# A nanobody against a Bellilinea DUF6922 protein

A tyrosine projecting from a helix was the landmark of this binding site, a largely helical surface where a tryptophan and neighboring valines lay alongside arginines and aspartates. The target was a DUF6922 domain-containing protein from Bellilinea, possibly just one domain of it, and the binder was a 116-residue nanobody (VHH). All structures and binding outcomes here were computed, and none was measured.

Target sequence: MTNSDRTGLPEFLRSLFWDVDFNRLNWDAHREYIAGRILESGNWNAIRWLRTTWGDDALRAYLLSRKGRGLSPPQLRYWQVVLNLPSDEVDVWIARLKTGIWEKRISG

Starting nanobody: QVQLQESGGGLVQAGGSLRLSCVASGRSLSDDALVWFRQAPGKERKFVAAIREGRTYYAESVKGRFTISRDNAKNTVHLQMNSLKPEDTAVYYCHSPKYGSPDDYWGKGTQVTVSS

Predicted structure:
């Protein structure tokens, strides 16, 4: 789409990035920020776009490097089954949520 | 090519039980994840339960009450829902995500209504 060519992001993502200047977001420059927001709060269109744009290998590596930070237990279980994440690691990530260490909003 | 169809929804009294089924056609999904989501009116779809290669996972709100199982011979996944509560009222969707393929499959949904 023409809007995605100019910003690197399709227009339907605008509402998800309400707190920044969406026209200045660039996928190549802001990948982890954009991915984090989509994984935390994106609808299914946003999730599909991210998986198409970045790929599941990159998403798997991203979640592993961040140790699942920013995601709720239901979200972590979903991505565990989709991306075949190691059970022993995901179990640890979910256990840490019970200690109250997480700073990010939890949604499911 | 893959099509998913849910069935088994309906109206039930609180404390009752329902058994949902999700039948896949077009291809066998024996190694794929199958996930149940539900969507209450005015809310986002929420994860309910998942099965992958015999391992099962449940949302905390349904753990102990719901059981997901797979019948590979019939290419079908079931969700046995016991001790139903009004909070379980939702449209239930089955979903078949696949690693490496952003094209995913969803059923049309089946309504579950739990009256008090």
């Amino acid at each position: 789409m023409t809007n995605s060519d100019r910003t690197g992001l399709p227009e339907f993502l605008r509402s998800l990035f309400w707190d920044v200047d969406f026209n200045r977001l660039n996928w190549d420059a802001h990948r982890e920020y954009i991915a984090g927001r989509i994984l935390e709060s994106g609808n299914w269109n946003a999730i599909r776009w991210l998986r198409t744009t970045w790929g599941d290998d990159a998403l798997r590596a991203y979640l592993l490097s961040r140790k699942g930070r920013g995601l709720s237990p239901p979200q972590l279980r979903y991505w565990q089954v989709v991306l075949n994440l190691p059970s022993d690691e995901v179990d640890v990530w979910i256990a840490r949520l019970k200690t109250g260490i997480w700073e990010k909003r939890i949604s499911g | 090519q893959v099509q998913l169809q849910e069935s088994g929804g309906g109206l039930v009294q609180a404390g009752g039980s329902l058994r949902l089924s999700c039948v896949a056609s077009g291809r066998s999904l024996s190694d794929d994840a199958l996930v149940w989501f539900r969507q209450a009116p005015g809310k986002e779809r929420k994860f309910v339960a998942a099965i992958r290669e015999g391992r099962t996972y449940y949302a905390e709100s349904v753990k102990g009450r719901f059981t997901i199982s797979r019948d590979n011979a019939k290419n079908t996944v079931h969700l046995q829902m016991n001790s139903l509560k009004p909070e379980d009222t939702a449209v239930y969707y089955c979903h078949s995500p696949k690693y490496g393929s952003p094209d995913d499959y969803w059923g049309k949904g089946t309504q579950v209504t739990v009256s008090s």

Residues are numbered sequentially along each chain, not by an antibody scheme. In the starting model, binder V35, F37, F47 and H95 surrounded the target's tyrosine, Y78. CDR2 covered target V81, while CDR3 ran past target R48, R51 and D56. Every substitution was made in the binder, and each variant was built on and compared with the reference, the best design up to that point.

## 1. R52W

R52, in CDR2, hydrogen-bonded to the backbone of target V81 and packed against V81 and N84. The predicted consequence of replacing it with tryptophan was greatly weakened binding.

No reliable pose emerged, so the new contacts were unknown. A rigid, neutral ring system probably could not stand in for a long, flexible, positively charged side chain at the end of this target helix. The reference kept R52.

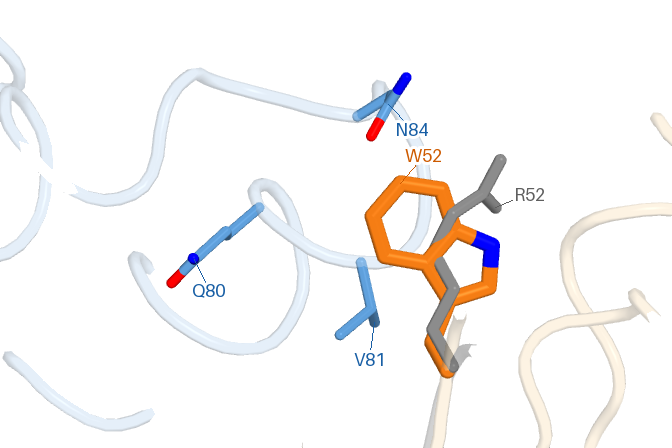
R52W near target Q80, V81 and N84, with the variant laid onto the earlier pose, the old side chain in gray, the new one in orange and target residues in blue. These views use one predicted model apiece and draw its polar contacts as dashes; the text counts only contacts that most of the models share.

## 2. E53D

E53, the next residue in CDR2, had no consistent contact with the target. The effect of E53D on predicted binding was positive.

The aspartate kept the negative charge on a side chain one carbon shorter, and it only grazed target N84. So faint a contact did not explain the gain, although a shorter side chain may have suited the local loop shape. This variant became the reference.

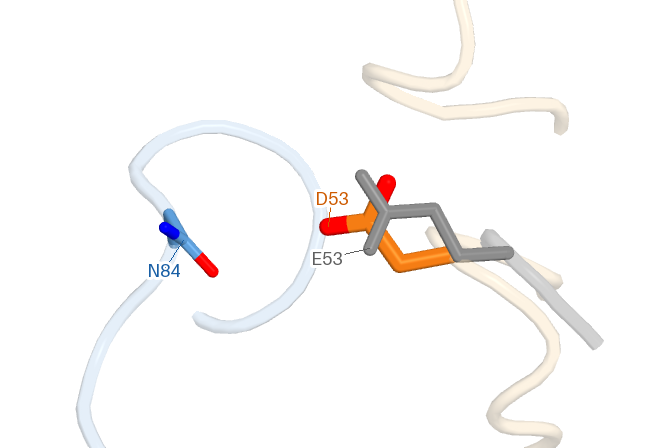
E53D beside target N84.

## 3. R52N/S101D

This variant changed R52, which bonded to the backbone of target V81 and lay against V81 and N84, together with CDR3 residue S101, whose backbone hydrogen-bonded to target R51. The computed verdict on R52N/S101D was that binding worsened sharply.

The complex could not be modelled with confidence. Asparagine lacks both the reach and the charge of arginine, which made position 52 a plausible cause, but this variant did not separate the two substitutions. Neither was kept.

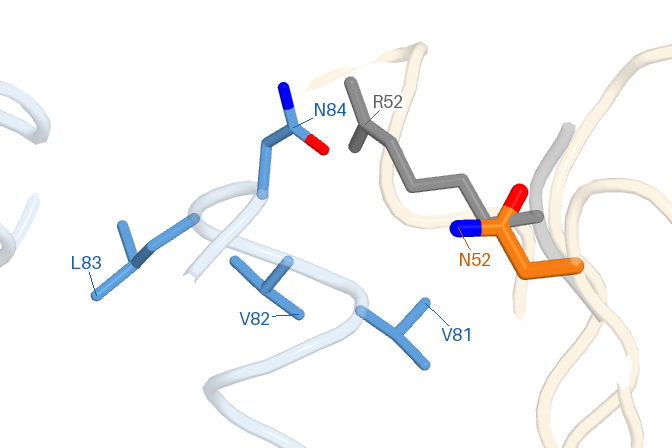
R52N with target V81, V82, L83 and N84.

## 4. K98R

Binder K98, in CDR3, used its backbone to hydrogen-bond to target R51. With K98R, the modelled association with the target seemed to hold.

R98 made the same bond, as was reasonable for a conservative exchange at a main-chain contact. Elsewhere, binder F47 lost its packing on target Y78, and binder K63 no longer sat near the like charge of the target's own K98. These changes may have offset each other. The reference was unchanged.

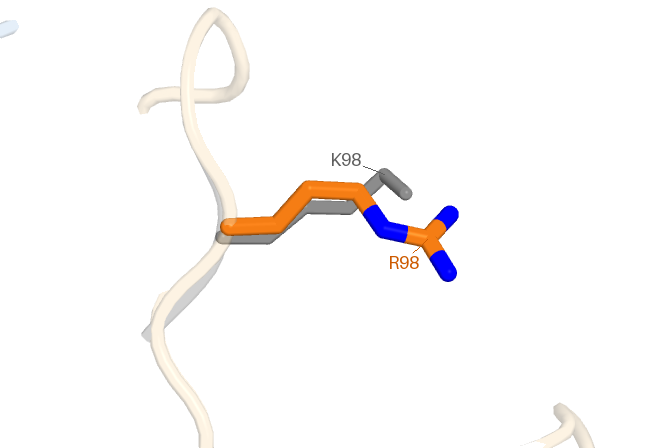
K98R, with no target residue close enough to be drawn.

## 5. H95V/P102N

Both positions lay in CDR3. H95 packed against target Y78 and hydrogen-bonded to it, while P102 rested on target R51 and T52. The expected consequence of H95V/P102N was much weaker binding.

The prediction gave no dependable pose. Valine cannot supply histidine's side-chain hydrogen bond, and asparagine removes the constraint that proline places on a loop. Either loss could have been responsible, and the pair was dropped.

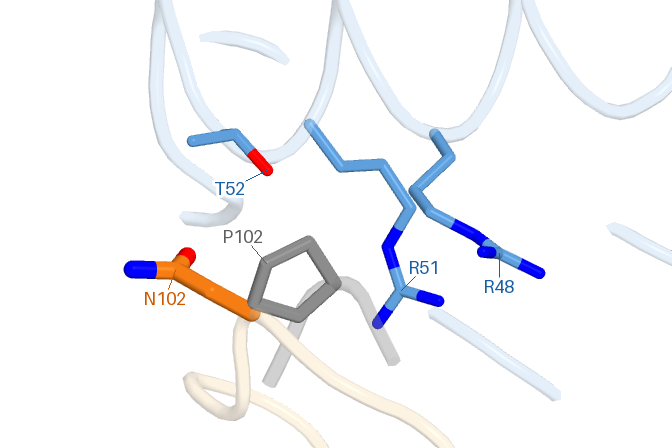
P102N near target R48, R51 and T52.

## 6. R52G

R52G removed the side chain that bonded to the backbone of target V81 and packed on V81 and N84. Its effect on computed binding was strongly negative.

The binder could not be placed confidently. Glycine left nothing to cover V81 and may also have loosened CDR2. Taken with R52W, this suggested that the position needed more than simple relief from crowding or added bulk. R52 stayed.

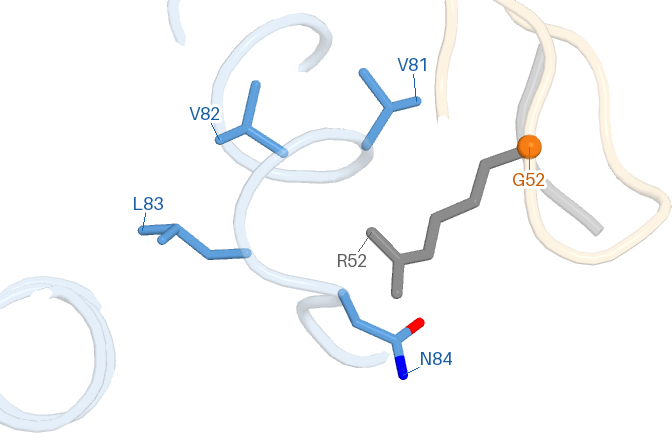
R52G laid onto the earlier pose, with target V81, V82, L83 and N84.

## 7. V35L/G100N

V35, in CDR1, packed against target Y78, and the backbone of G100, in CDR3, hydrogen-bonded to target D56. The verdict on V35L/G100N was that predicted binding worsened.

L35 still touched Y78, and N100 kept the backbone bond while adding a hydrogen bond to target D57. However, binder F47 came away from Y78, and binder P102 left target R51 and T52. Leucine may have crowded the tyrosine, or losing glycine may have reshaped CDR3. The added bond evidently did not compensate, and neither substitution was retained.

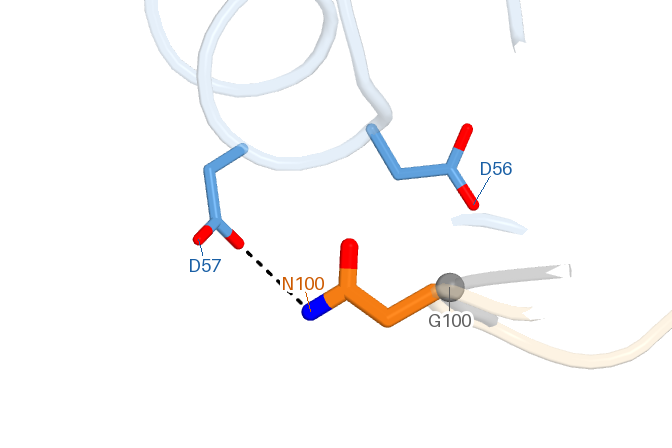
G100N beside target D56 and D57.

## 8. K98N

K98N put a short, neutral side chain on the binder residue whose backbone bonded to target R51. With this substitution, the predicted association seemed to deteriorate.

N98 barely reached R51. Binder A33 also lost contact with target V81, and binder Y57 lost its packing on target R77 and its hydrogen bond to Q80. Since arginine had been tolerated, a long, basic side chain may have helped position the loop, even though the direct contact came from the backbone. Lysine was kept.

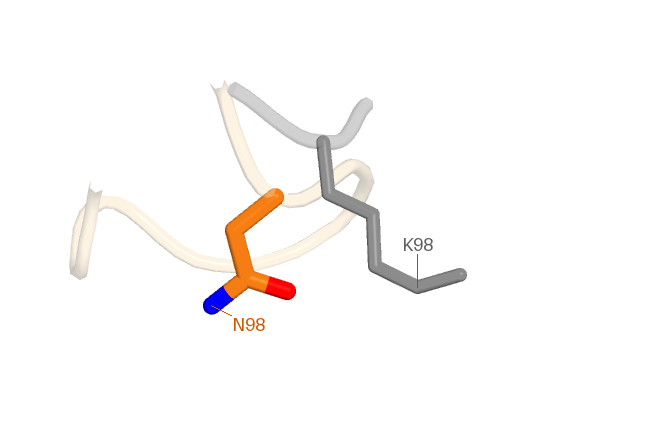
K98N, with no target residue within drawing distance.

## 9. S101D/D103N

In CDR3, the backbone of S101 hydrogen-bonded to target R51, whereas D103 had no lasting target contact. The modelled consequence of S101D/D103N was strengthened binding.

D101 only brushed target R51 and D56, and N103 made no consistent contact, so the contacts did not account for the gain. The pair moved a negative charge along the loop, perhaps to a better place relative to the target's arginines. Neither substitution could be credited alone, but the result made R52N the likelier problem in variant 3. Both entered the new reference.

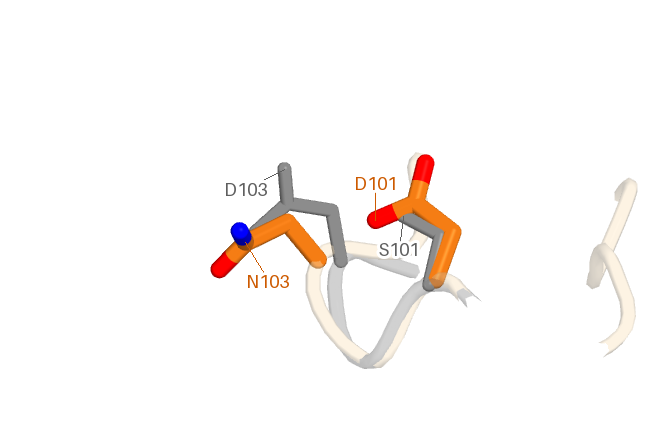
S101D/D103N, with no target residue near enough to be drawn.

## 10. P97A

P97, in CDR3, packed against target V82. The effect of P97A on expected binding was positive.

Alanine preserved that contact, and binder A33 now reached V82 as well, while binder R52 lost its packing on target N84. Removing the proline ring may have let CDR1 and CDR3 settle more closely around the valine, whose nonpolar surface suits small methyl side chains. This variant became the reference.

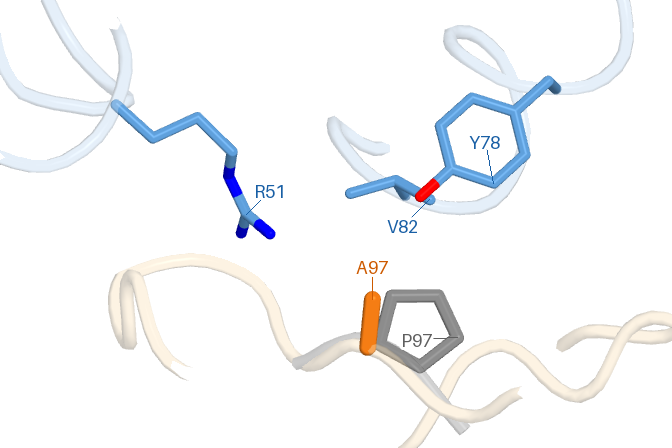
P97A among target R51, Y78 and V82.

## 11. H95N/Y99L

H95 packed on and hydrogen-bonded to target Y78. Y99, further along CDR3, lay against target D56, R60 and L83 and hydrogen-bonded to D57. The computed verdict on H95N/Y99L was far worse binding.

N95 scarcely touched Y78, and binder F47 lost contact with it. L99 kept D56 and L83 but lost R60 and the D57 bond. A new hydrogen bond from binder R52 to the backbone of target V82, and a salt bridge from binder E60 to target K98, did not make up the difference. Both original rings combined packing with hydrogen bonding, which probably suited these partly polar surfaces, though their shares of the loss were unresolved. The pair was discarded.

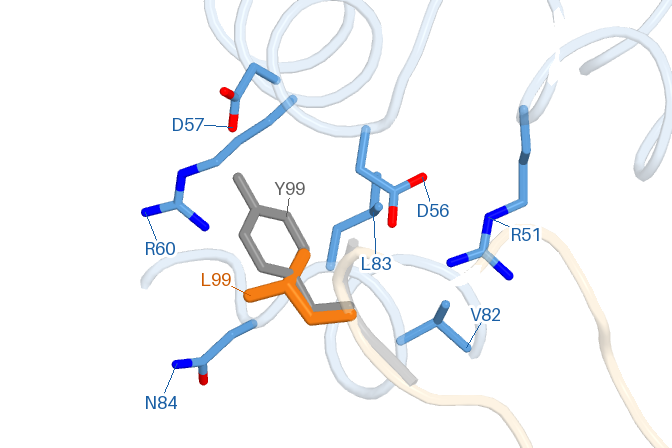
Y99L with surrounding target residues, including D56, D57, R60 and L83.

## 12. R52Q/A97F

In the reference, R52 packed on target V81 and bonded to its backbone, and A97 touched target V82. With R52Q/A97F, the modelled association seemed to deteriorate severely.

Q52 now lay against target W44, and F97 against W44, P74 and Y78. Binder A33 left V81 and V82, and binder F47 left P74. These changed partners indicated a shifted pose. Phenylalanine may have been too large for the space beside V82, or glutamine may have failed to anchor CDR2. Neither was carried forward.

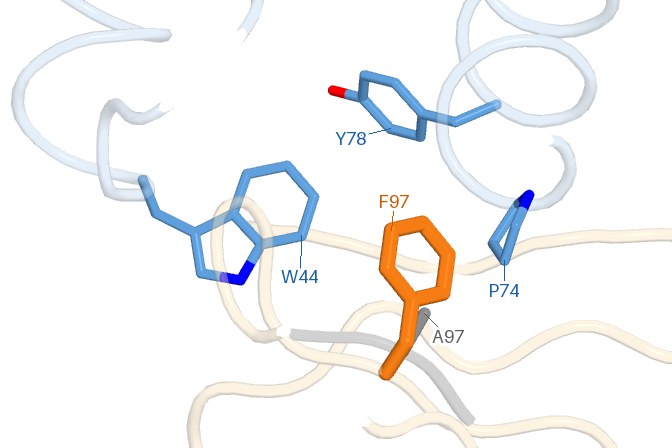
A97F near target W44, P74 and Y78, with the old binder laid onto the new pose.

## 13. R52K

R52K placed another basic residue where arginine packed against target V81 and bonded to its backbone. The predicted consequence was preserved binding.

K52 retained the packing but not the hydrogen bond, and binder E60 gained a salt bridge to target K98. That bond therefore appeared dispensable, at least in this setting. Across the variants at position 52, a long side chain with a positive charge seemed to be what mattered. The reference kept arginine.

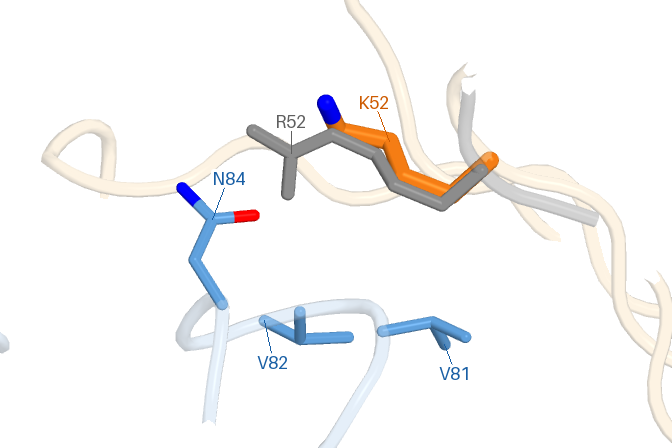
R52K near target V81, V82 and N84.

## 14. K98R

K98R was tried on the updated reference, where the backbone of binder K98 still bonded to target R51. Its effect on computed binding was neutral.

R98 maintained the bond, and binder E60 formed a salt bridge with target K98. That bridge had now appeared in several variants without accompanying a gain, so it probably contributed little. Lysine and arginine again looked interchangeable at binder position 98, and lysine remained.

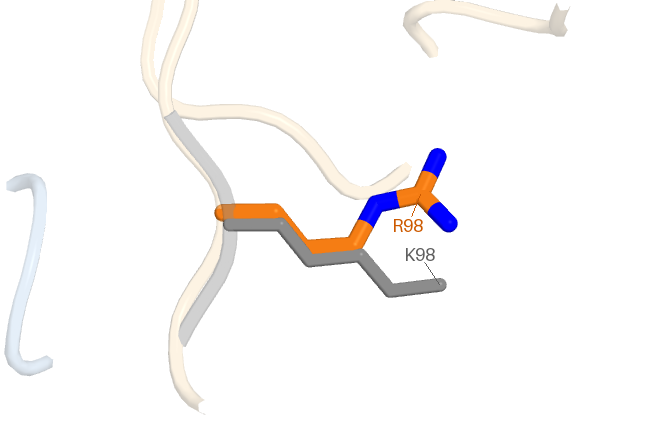
K98R in the updated reference, with no target residue close enough to be shown.

## 15. A33W

A33, in CDR1, packed against target V81 and V82. The verdict on A33W was that predicted binding worsened greatly.

No trustworthy pose was obtained. Although the valines offered a hydrophobic surface, a site where alanine already touched them probably had no room for an indole ring. The reference retained A33.

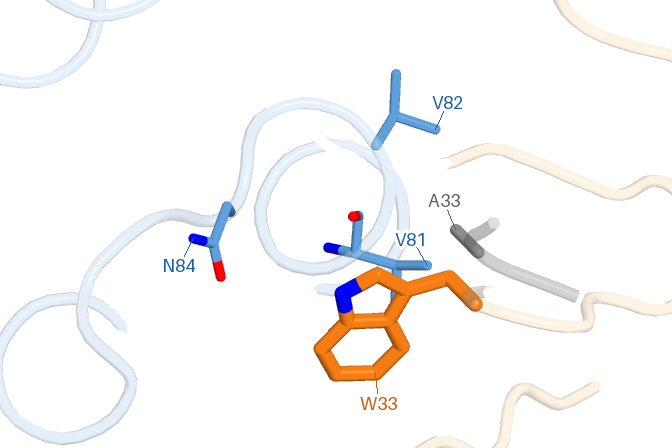
A33W near target V81, V82 and N84.

## 16. D101E

In the current reference model, the backbone of D101 hydrogen-bonded to target R51. With D101E, the predicted association seemed to hold.

Glutamate kept both the negative charge and the backbone bond. The extra carbon probably mattered little because the contact ran through the main chain. D101 was retained.

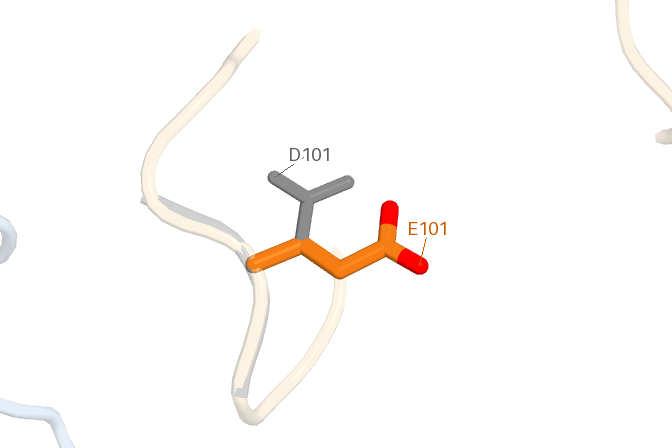
D101E, with no target residue lying close enough to be drawn.

## The best design and what the target favored

The best design was variant 10, which carried E53D/P97A/S101D/D103N. It had a confidently modelled interface and was predicted to bind far better than the starting nanobody.

Final nanobody: QVQLQESGGGLVQAGGSLRLSCVASGRSLSDDALVWFRQAPGKERKFVAAIRDGRTYYAESVKGRFTISRDNAKNTVHLQMNSLKPEDTAVYYCHSAKYGDPNDYWGKGTQVTVSS

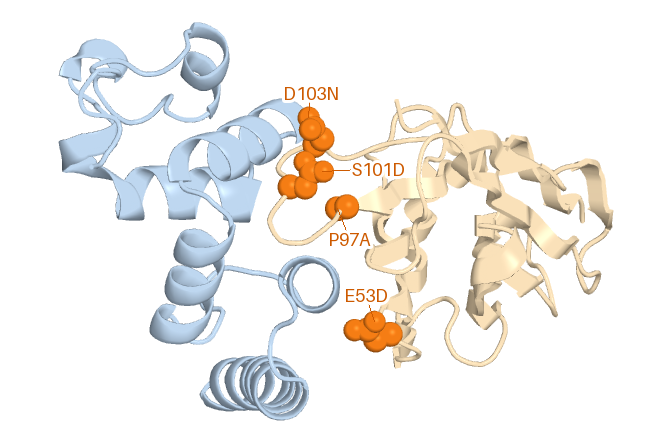
The final complex, with the target in pale blue, the binder in pale orange and side chains that differ from the start as orange spheres.

The predictions favored a close-fitting enclosure for target Y78, made of binder V35, F37, F47 and the hydrogen-bonding ring of H95, with F37 and W106 covering target W44. Around target V81 and V82, they favored alanine at binder positions 33 and 97 and a long, basic residue at 52. Binder A50 and Y57 completed the cover over V81, though neither was varied.

Along the charged part of the site, the favored CDR3 had lysine or arginine at 98 and either acidic residue at 101, with backbone bonds to target R51 and D56. It retained Y99 against target D56, D57, R60 and L83, P102 against R51 and T52, and the untested salt bridge from D104 to R48. Support for V35, H95, Y99, G100 and P102 came only from paired substitutions. Aspartate at 53 and the D101/N103 pair were also favored, despite little direct side-chain contact.

The predictions argued against large aromatic residues facing the target's valines, neutral replacements at binder position 52, asparagine at 98, and new polar contacts gained at the cost of packing around target Y78.